A lone aspartate supplies the only charge in this site on a UPF0033 domain-containing protein from Pseudomonadota. It lies among mostly hydrophobic residues and a few neutral polar ones, contributed by two helices and neighboring loops. The binder is a nanobody (VHH). All structures and binding outcomes here come from computation, not experiment.

Target sequence: MSDNEQDISVIGSSCPVPLIKLSQAVAEMAQGETLTITGDDPIFEVGVRDFCEANGHEILDVKVHAGGRIEIHIKV

Starting nanobody: QVQLVESGGGLVQPGGSLRLSCAASGSKSLFLDMGWYRQAPGEQRESVASMDFARRTNYADSVKGRFTISRDNAKNTVALQMNSLKPEDTAVYYCHAEVLERGELIDYWGQGTQVTVSS

Structure prediction before any mutation:
């Protein structure tokens, strides 16, 4: 698996799909690796924050874009 | 491991009310779906009510308007308010949760709590 920073888009997907995809990606990553996930579901940021809290991951940055898109940078 | 613990069952007269509660314990996990199933003797277990992470609800037709599910995501608890109870609601009620663990959806079940509606 390439282990430069991963970049995942879940734009157009709604709960629970963004969280399932995030969890699948994280399951293949080593501690300390990073990824970026972008989504536009109304509860996307809340869901990602809850996921990270439950699993002990760190949110490094959150960027808000047009059209309700939110980009979240995570360290596993 | 997640453990689900139900409470609030019992004996009640027709037309009465009960509130079931279920608490998840054991670990911090992301709960995608939580809800209630019931099983009467000789019958298959059936879905009663559920609520997903986005707070979308589903109810069995037989309980719509009488039962209300609520959920506290911070405490990982789910409750079922049961009003206007009928003898047909007599069953063992099971808490159910669908939990996202390491990229997989894992189902957990409580041990069940008896609800008996009888004059």
């Amino acid at each position: 698996m390439s282990d430069n920073e991963q970049d995942i888009s879940v734009i157009g997907s709604s709960c629970p799909v963004p969280l399932i995809k995030l969890s699948q990606a994280v399951a293949e990553m080593a501690q300390g690796e990073t990824l970026t996930i972008t989504g536009d579901d109304p509860i996307f940021e809340v869901g990602v924050r809850d996921f990270c809290e439950a699993n002990g991951h760190e949110i490094l940055d959150v960027k808000v874009h047009a059209g309700g898109r939110i980009e979240i940078h995570i360290k596993v | 491991q997640v453990q689900l613990v139900e409470s609030g069952g019992g004996l009640v007269q027709p037309g009465g009310s009960l509130r079931l509660s279920c608490a998840a314990s054991g670990s911090k996990s992301l709960f995608l779906d939580m809800g209630w199933y019931r099983q009467a003797p000789g019958e298959q277990r059936e879905s009663v009510a559920s609520m997903d992470f986005a707070r979308r609800t589903n109810y069995a037709d037989s309980v719509k308007g009488r039962f209300t599910i609520s959920r506290d995501n911070a405490k990982n608890t789910v409750a079922l308010q049961m009003n206007s109870l009928k003898p047909e609601d007599t069953a063992v009620y099971y808490c159910h949760a669908e939990v996202l663990e390491r990229g997989e959806l894992i189902d957990y079940w409580g041990q069940g709590t008896q609800v008996t509606v009888s004059s």

Numbering is sequential along each chain, and edited positions always belong to the binder. Initially, binder L30 in CDR1 rests on target L19, F51 and the aspartate, D50. CDR2 covers the region around target C15 and I43, while CDR3 lies along target L19, I20 and S23. Each candidate is made from, and compared with, the baseline, meaning the best design so far.

The first candidate changes L to F at position 32 in CDR1 and V to L at position 99 in CDR3. L32 grazes target P16, L19 and I20, while V99 has no stable contact. The pair is predicted to bind worse. No reliable pose emerges, and although both side chains grow, crowding at either position is only a guess.

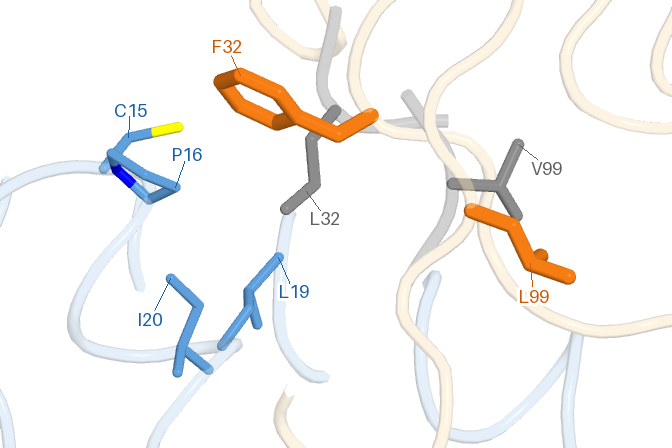
L to F at position 32 and V to L at position 99 near target C15, P16, L19 and I20, with old side chains gray, new ones orange and target residues blue. Only one of the repeated predictions is pictured each time, with dashes for its possible hydrogen bonds; a bond that most other predictions lack is treated as absent in the text.

Next, L to Y at position 32 accompanies R to Q at position 56 in CDR2, where arginine hydrogen-bonds to the backbone of target C15. The calculation disfavors this candidate and cannot place it with confidence. An aromatic ring may fit poorly at 32, or the shorter glutamine may miss the backbone.

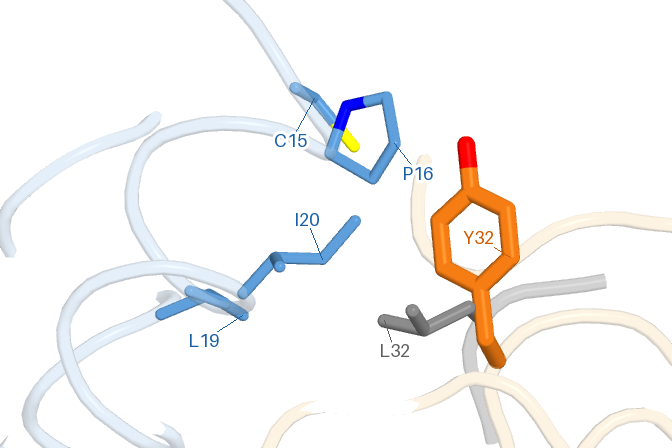
L to Y at position 32, with target C15, P16, L19 and I20.

In CDR1, K to R at position 28 and S to P at position 29 replace two residues that only brush target A54. By the model, the result is less likely to bind. Its pose is uncertain. Arginine retains the positive charge, whereas proline restricts the backbone and could distort the loop.

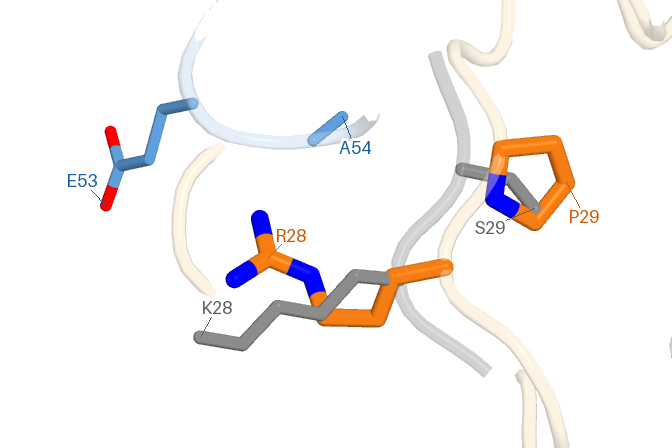
K to R at position 28 and S to P at position 29, with target E53 and A54.

F to T at position 53 alters the CDR2 residue that lies against target C15, L19, I43, G47 and D50. This single edit is predicted to impair binding. No dependable pose remains, plausibly because a small polar threonine cannot cover the largely nonpolar patch beneath the ring.

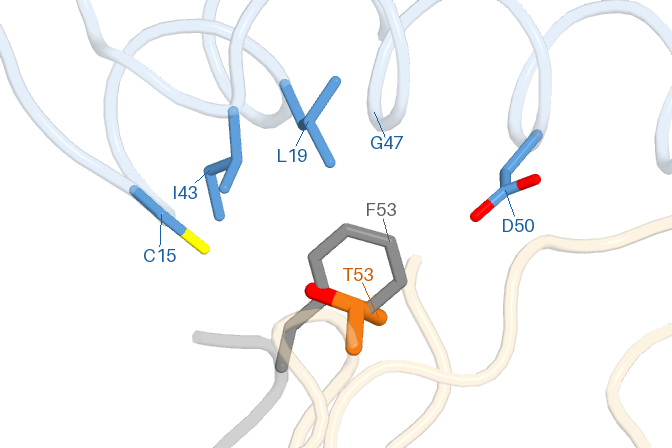
F to T at position 53, with target C15, L19, I43, G47 and D50.

Another candidate takes the two residues skimming target A54 and changes K to G at position 28 and S to A at position 29. It is predicted to bind better, and both edits enter the baseline. G28 forms a backbone-to-backbone hydrogen bond with target A54, which A29 still touches lightly. Glycine's flexibility may let the loop approach the helix end, though the edits are not separated.

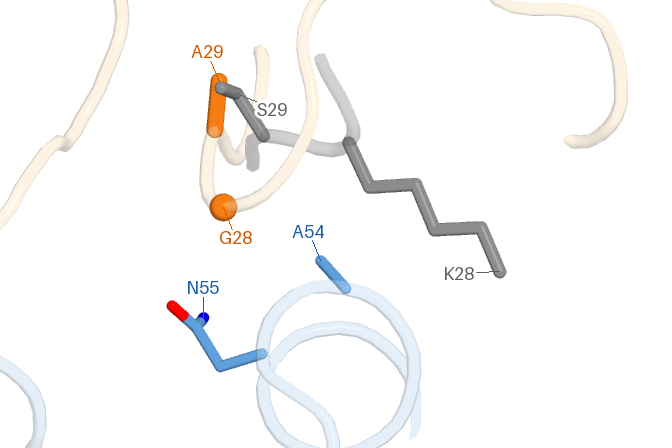
K to G at position 28 and S to A at position 29 beside target A54 and N55, with the old binder overlaid on the new pose.

G to K at position 28 restores lysine at that backbone bond, while L to A at position 105 trims a CDR3 residue that packed on target I20 in the starting design. The calculation disfavors the combination. K28 merely grazes target N55, and A105 has no lasting contact. The binder shifts, with L30 moving from target D50 toward I20 and S23, and F53 leaving target I43 and D50. Either edit could be responsible.

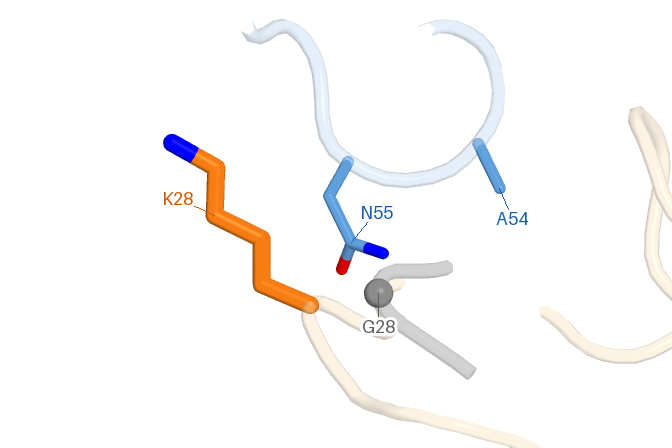
G to K at position 28, with target A54 and N55.

A to F at position 29 enlarges a residue in slight contact with target A54. The candidate is less likely to bind, by the model. Phenylalanine makes the same marginal contact, so it seems to add bulk without finding a surface to cover.

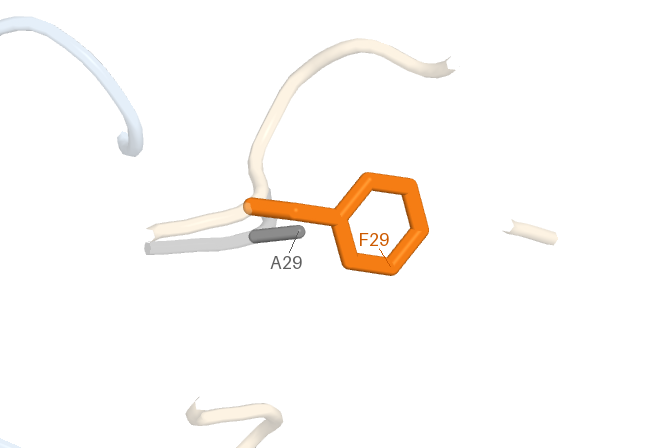
A to F at position 29, with no target residue close enough to draw.

R to L at position 102 in CDR3 replaces an arginine at the fringe of target S23 and A27. Binding is predicted to be worse. Leucine touches the same pair just as lightly, leaving the difference unexplained by contacts.

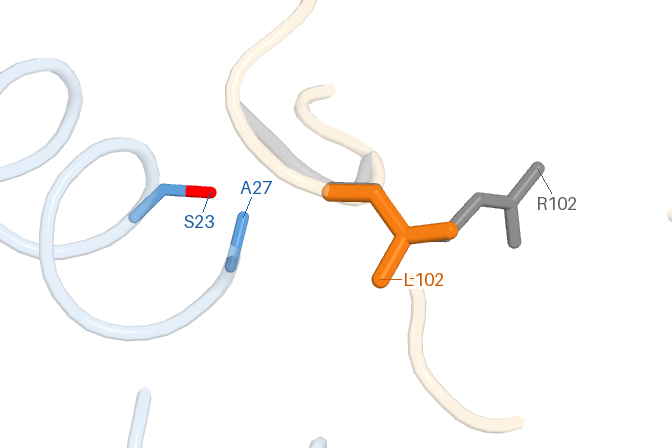
R to L at position 102, with target S23 and A27.

A to G at position 54 in CDR2 is paired with L to Y at position 100 in CDR3. In the baseline, the alanine packs on target C15 and the leucine on target L19, I20 and S23. Together the edits are predicted to impair binding. G54 only skims target C15 and I43, while Y100 gives up target L19 and hydrogen-bonds to Q24. The pose shifts, costing binder G28 its bond to target A54, L30 its contact with target D50, and F53 its contact with target I43. The new bond apparently does not compensate.

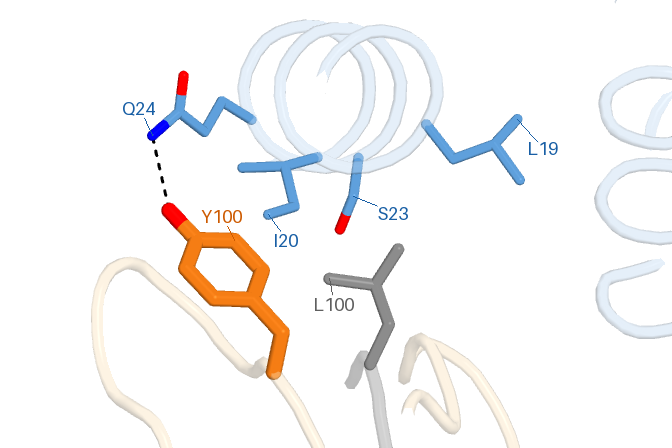
L to Y at position 100, with target L19, I20, S23 and Q24.

L to V at position 100 shortens the same leucine on target L19, I20 and S23, this time alone. The calculation disfavors it. Valine hardly reaches I20 and S23, and the binder slides, again losing its hold on target A54 through G28, D50 through L30 and I43 through F53. New backbone bonds form to target N55, but leucine's reach appears to matter more.

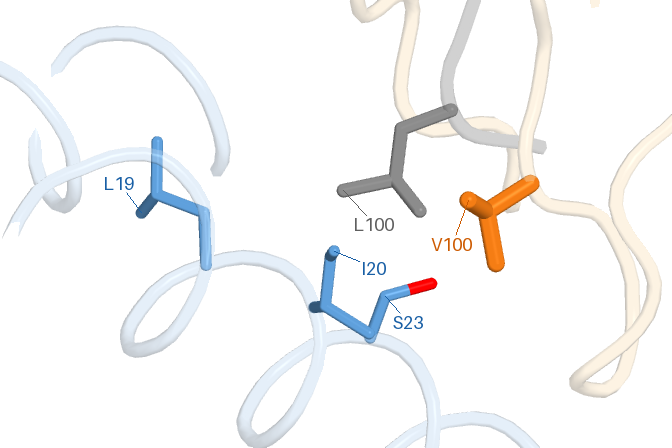
L to V at position 100, with target L19, I20 and S23.

L to F at position 30 and L to F at position 100 replace two leucines that share target L19, the former also touching D50 and F51, the latter I20 and S23. This candidate is predicted to bind worse. In a displaced pose, F30 covers target P16, L19, I20 and F51, F100 lies on I20 and Q24, and binder F53 leaves target I43 and D50. Added hydrophobic bulk may help little if it unseats the other loops.

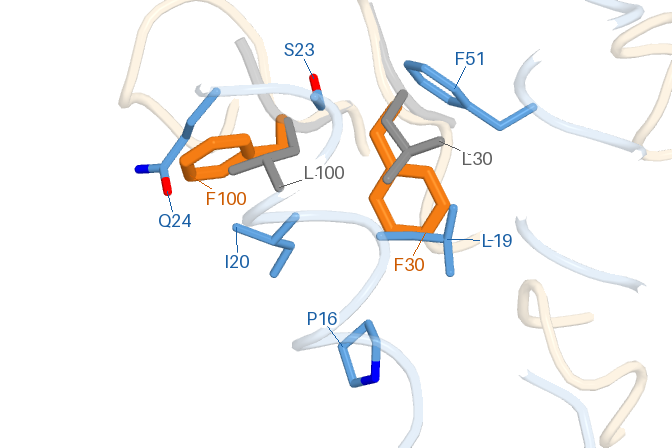
L to F at positions 30 and 100 near target P16, L19, I20, S23, Q24 and F51, with the old binder overlaid on the new pose.

R to Y at position 56 removes the hydrogen-bond partner of the target C15 backbone, and L to F at position 100 again replaces the leucine on target L19, I20 and S23. By the model, binding becomes less likely. Y56 finds no steady partner, F100 trades target L19 for Q24, and the pose moves. Every replacement at 100 so far loses L19 and comes with a shift, suggesting that leucine's shape helps seat the binder.

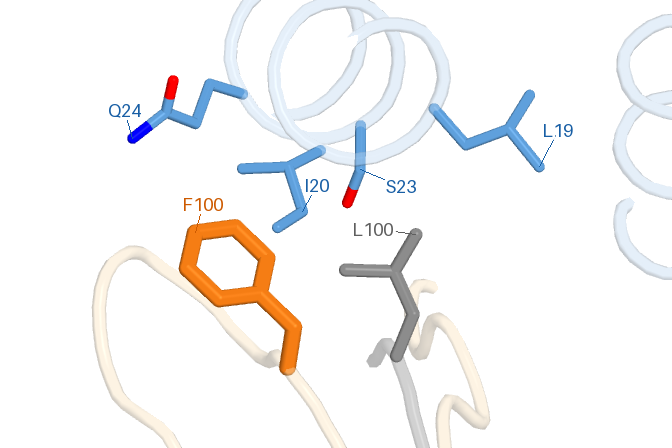
L to F at position 100, with target L19, I20, S23 and Q24.

Within CDR1, L to W at position 30 is combined with D to T at position 33. L30 rests on target L19, D50 and F51, and D33 makes no consistent contact. The calculation favors this candidate, which becomes the baseline. W30 keeps all three contacts and adds a hydrogen bond to D50, as suits a broad ring bearing an NH donor. T33 makes no steady contact either. Binder F53 gains target V46 while releasing L19 and D50, binder A54 packs on target I43, and the binder G103 backbone bonds to target Q24. Binder G28 loses its bond to target A54, so that bond seems dispensable.

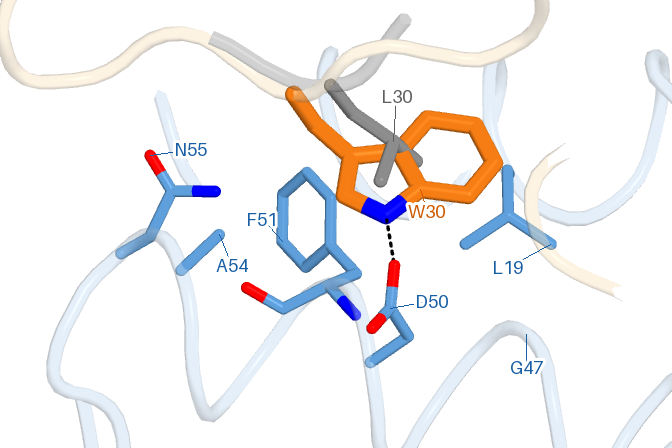
L to W at position 30, with target L19, G47, D50, F51, A54 and N55.

W to L at position 30 withdraws the ring from target L19, D50 and F51 while retaining binder T33. The reversion is predicted to bind far worse. Leucine touches D50 and F51 but loses L19 and the hydrogen bond, and binder F53 returns to target L19. This isolates tryptophan as a major contributor, probably through both size and hydrogen bonding.

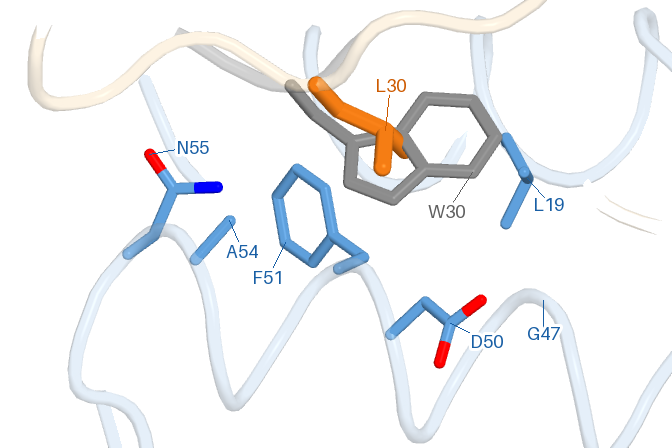
W to L at position 30, with target L19, G47, D50, F51, A54 and N55.

E to I at position 101 in CDR3 changes a residue in glancing contact with target S23. The edit is predicted to improve binding and is carried forward. Isoleucine touches S23 no more firmly, and binder G103 loses its bond to target Q24, so contacts do not explain the gain. Removing a charge or stiffening the loop might contribute.

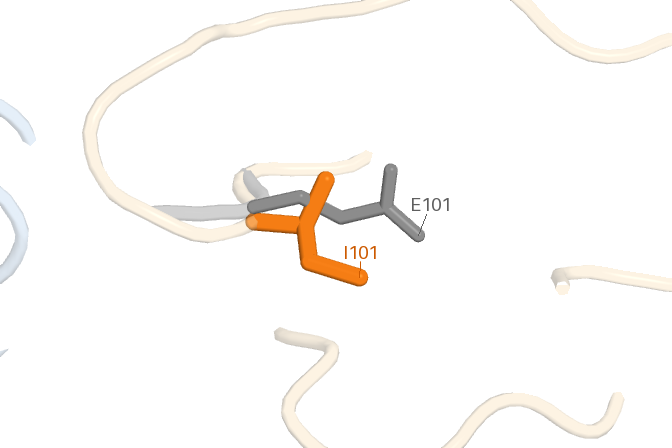
E to I at position 101, with no target residue close enough to draw.

L to I at position 32 and F to R at position 53 alter, respectively, residues now packed on target P16 and on target C15, I43, V46 and G47. The candidate is much less likely to bind, by the model. It has no credible pose. Placing a charge on a nonpolar patch is a plausible cause, although isoleucine's different branching may also matter.

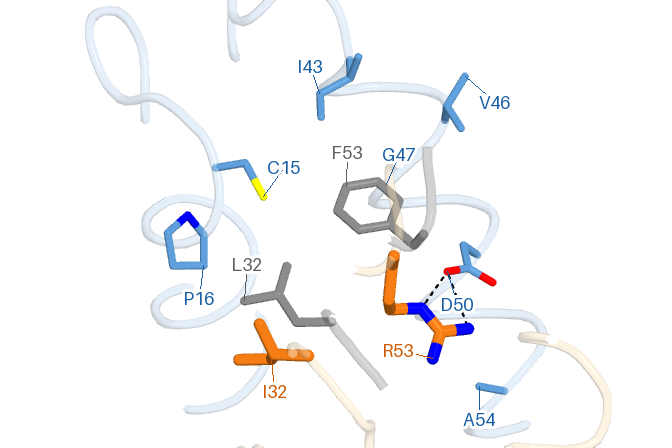
F to R at position 53 and L to I at position 32, with target C15, P16, I43, V46, G47 and D50.

F to L at position 53 puts an aliphatic group on that same patch, alongside G to S at position 103, whose backbone hydrogen-bonds to target S23. The calculation strongly disfavors the pair, and no trustworthy pose results. Leucine may cover too little surface, or serine may strain the CDR3 turn.

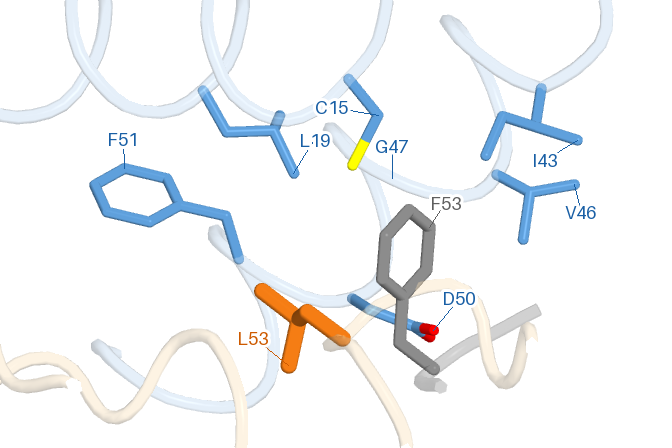
F to L at position 53, with target C15, L19, I43, V46, G47, D50 and F51.

G to F at position 103, made alone, adds a ring where the backbone bonds to target S23. This is predicted to impair binding severely. The model settles on no clear pose, perhaps because the turn needs glycine's backbone angles or lacks room for a side chain.

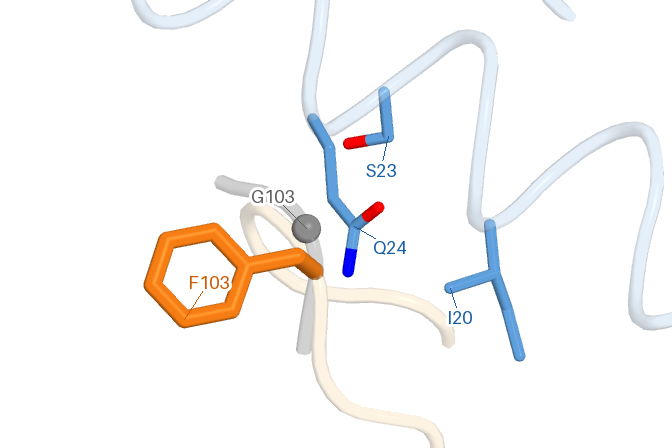
G to F at position 103, with target I20, S23 and Q24.

W to Q at position 30 and L to H at position 100 replace the tryptophan on target L19, D50 and F51 and the leucine on target L19, I20 and S23. The result is predicted to bind far worse. No convincing pose is found. Both replacements can form hydrogen bonds, but together they probably strip the hydrophobic cover from L19.

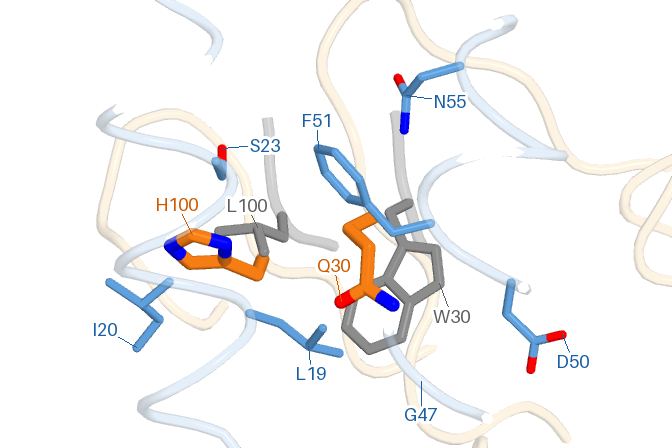
W to Q at position 30 and L to H at position 100, with target L19, I20, S23, G47, D50, F51 and N55.

The best design overall carries G28, A29, W30, T33 and I101. It is predicted to bind far better than the starting nanobody, although its modelled interface is only moderately confident.

Final nanobody: QVQLVESGGGLVQPGGSLRLSCAASGSGAWFLTMGWYRQAPGEQRESVASMDFARRTNYADSVKGRFTISRDNAKNTVALQMNSLKPEDTAVYYCHAEVLIRGELIDYWGQGTQVTVSS

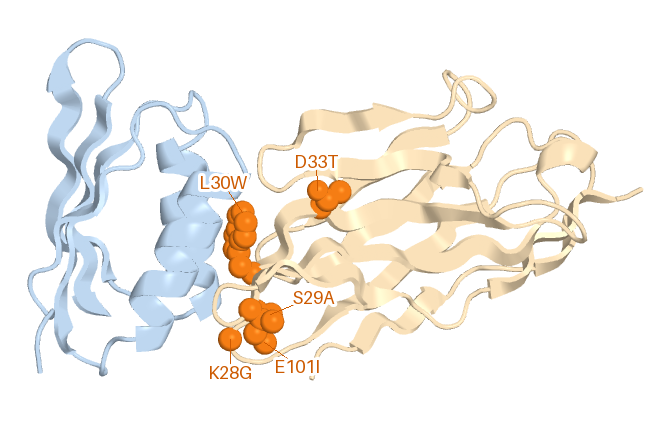
The whole final complex, with the target pale blue, the binder pale orange and side chains that differ from the start as orange spheres.

Against this target, the predictions favor tryptophan at binder position 30 to cover target L19 and F51 and hydrogen-bond to D50, which binder framework residue N73 also engages. They favor phenylalanine at 53 over target C15, I43, V46 and G47, leucine at 100 against target L19, I20 and S23, and glycine at 103 for a backbone bond to S23. Binder L32 and A54 add smaller nonpolar contacts with target P16 and I43, respectively, though neither is varied alone. At the rim, the model prefers small residues at 28 and 29, isoleucine over glutamate at 101, and arginine over leucine at 102. It argues against polar or charged replacements at 53, shorter or aromatic residues at 100, bulk at 29 or 103, and new contacts gained by sliding the binder away from target I43 and D50.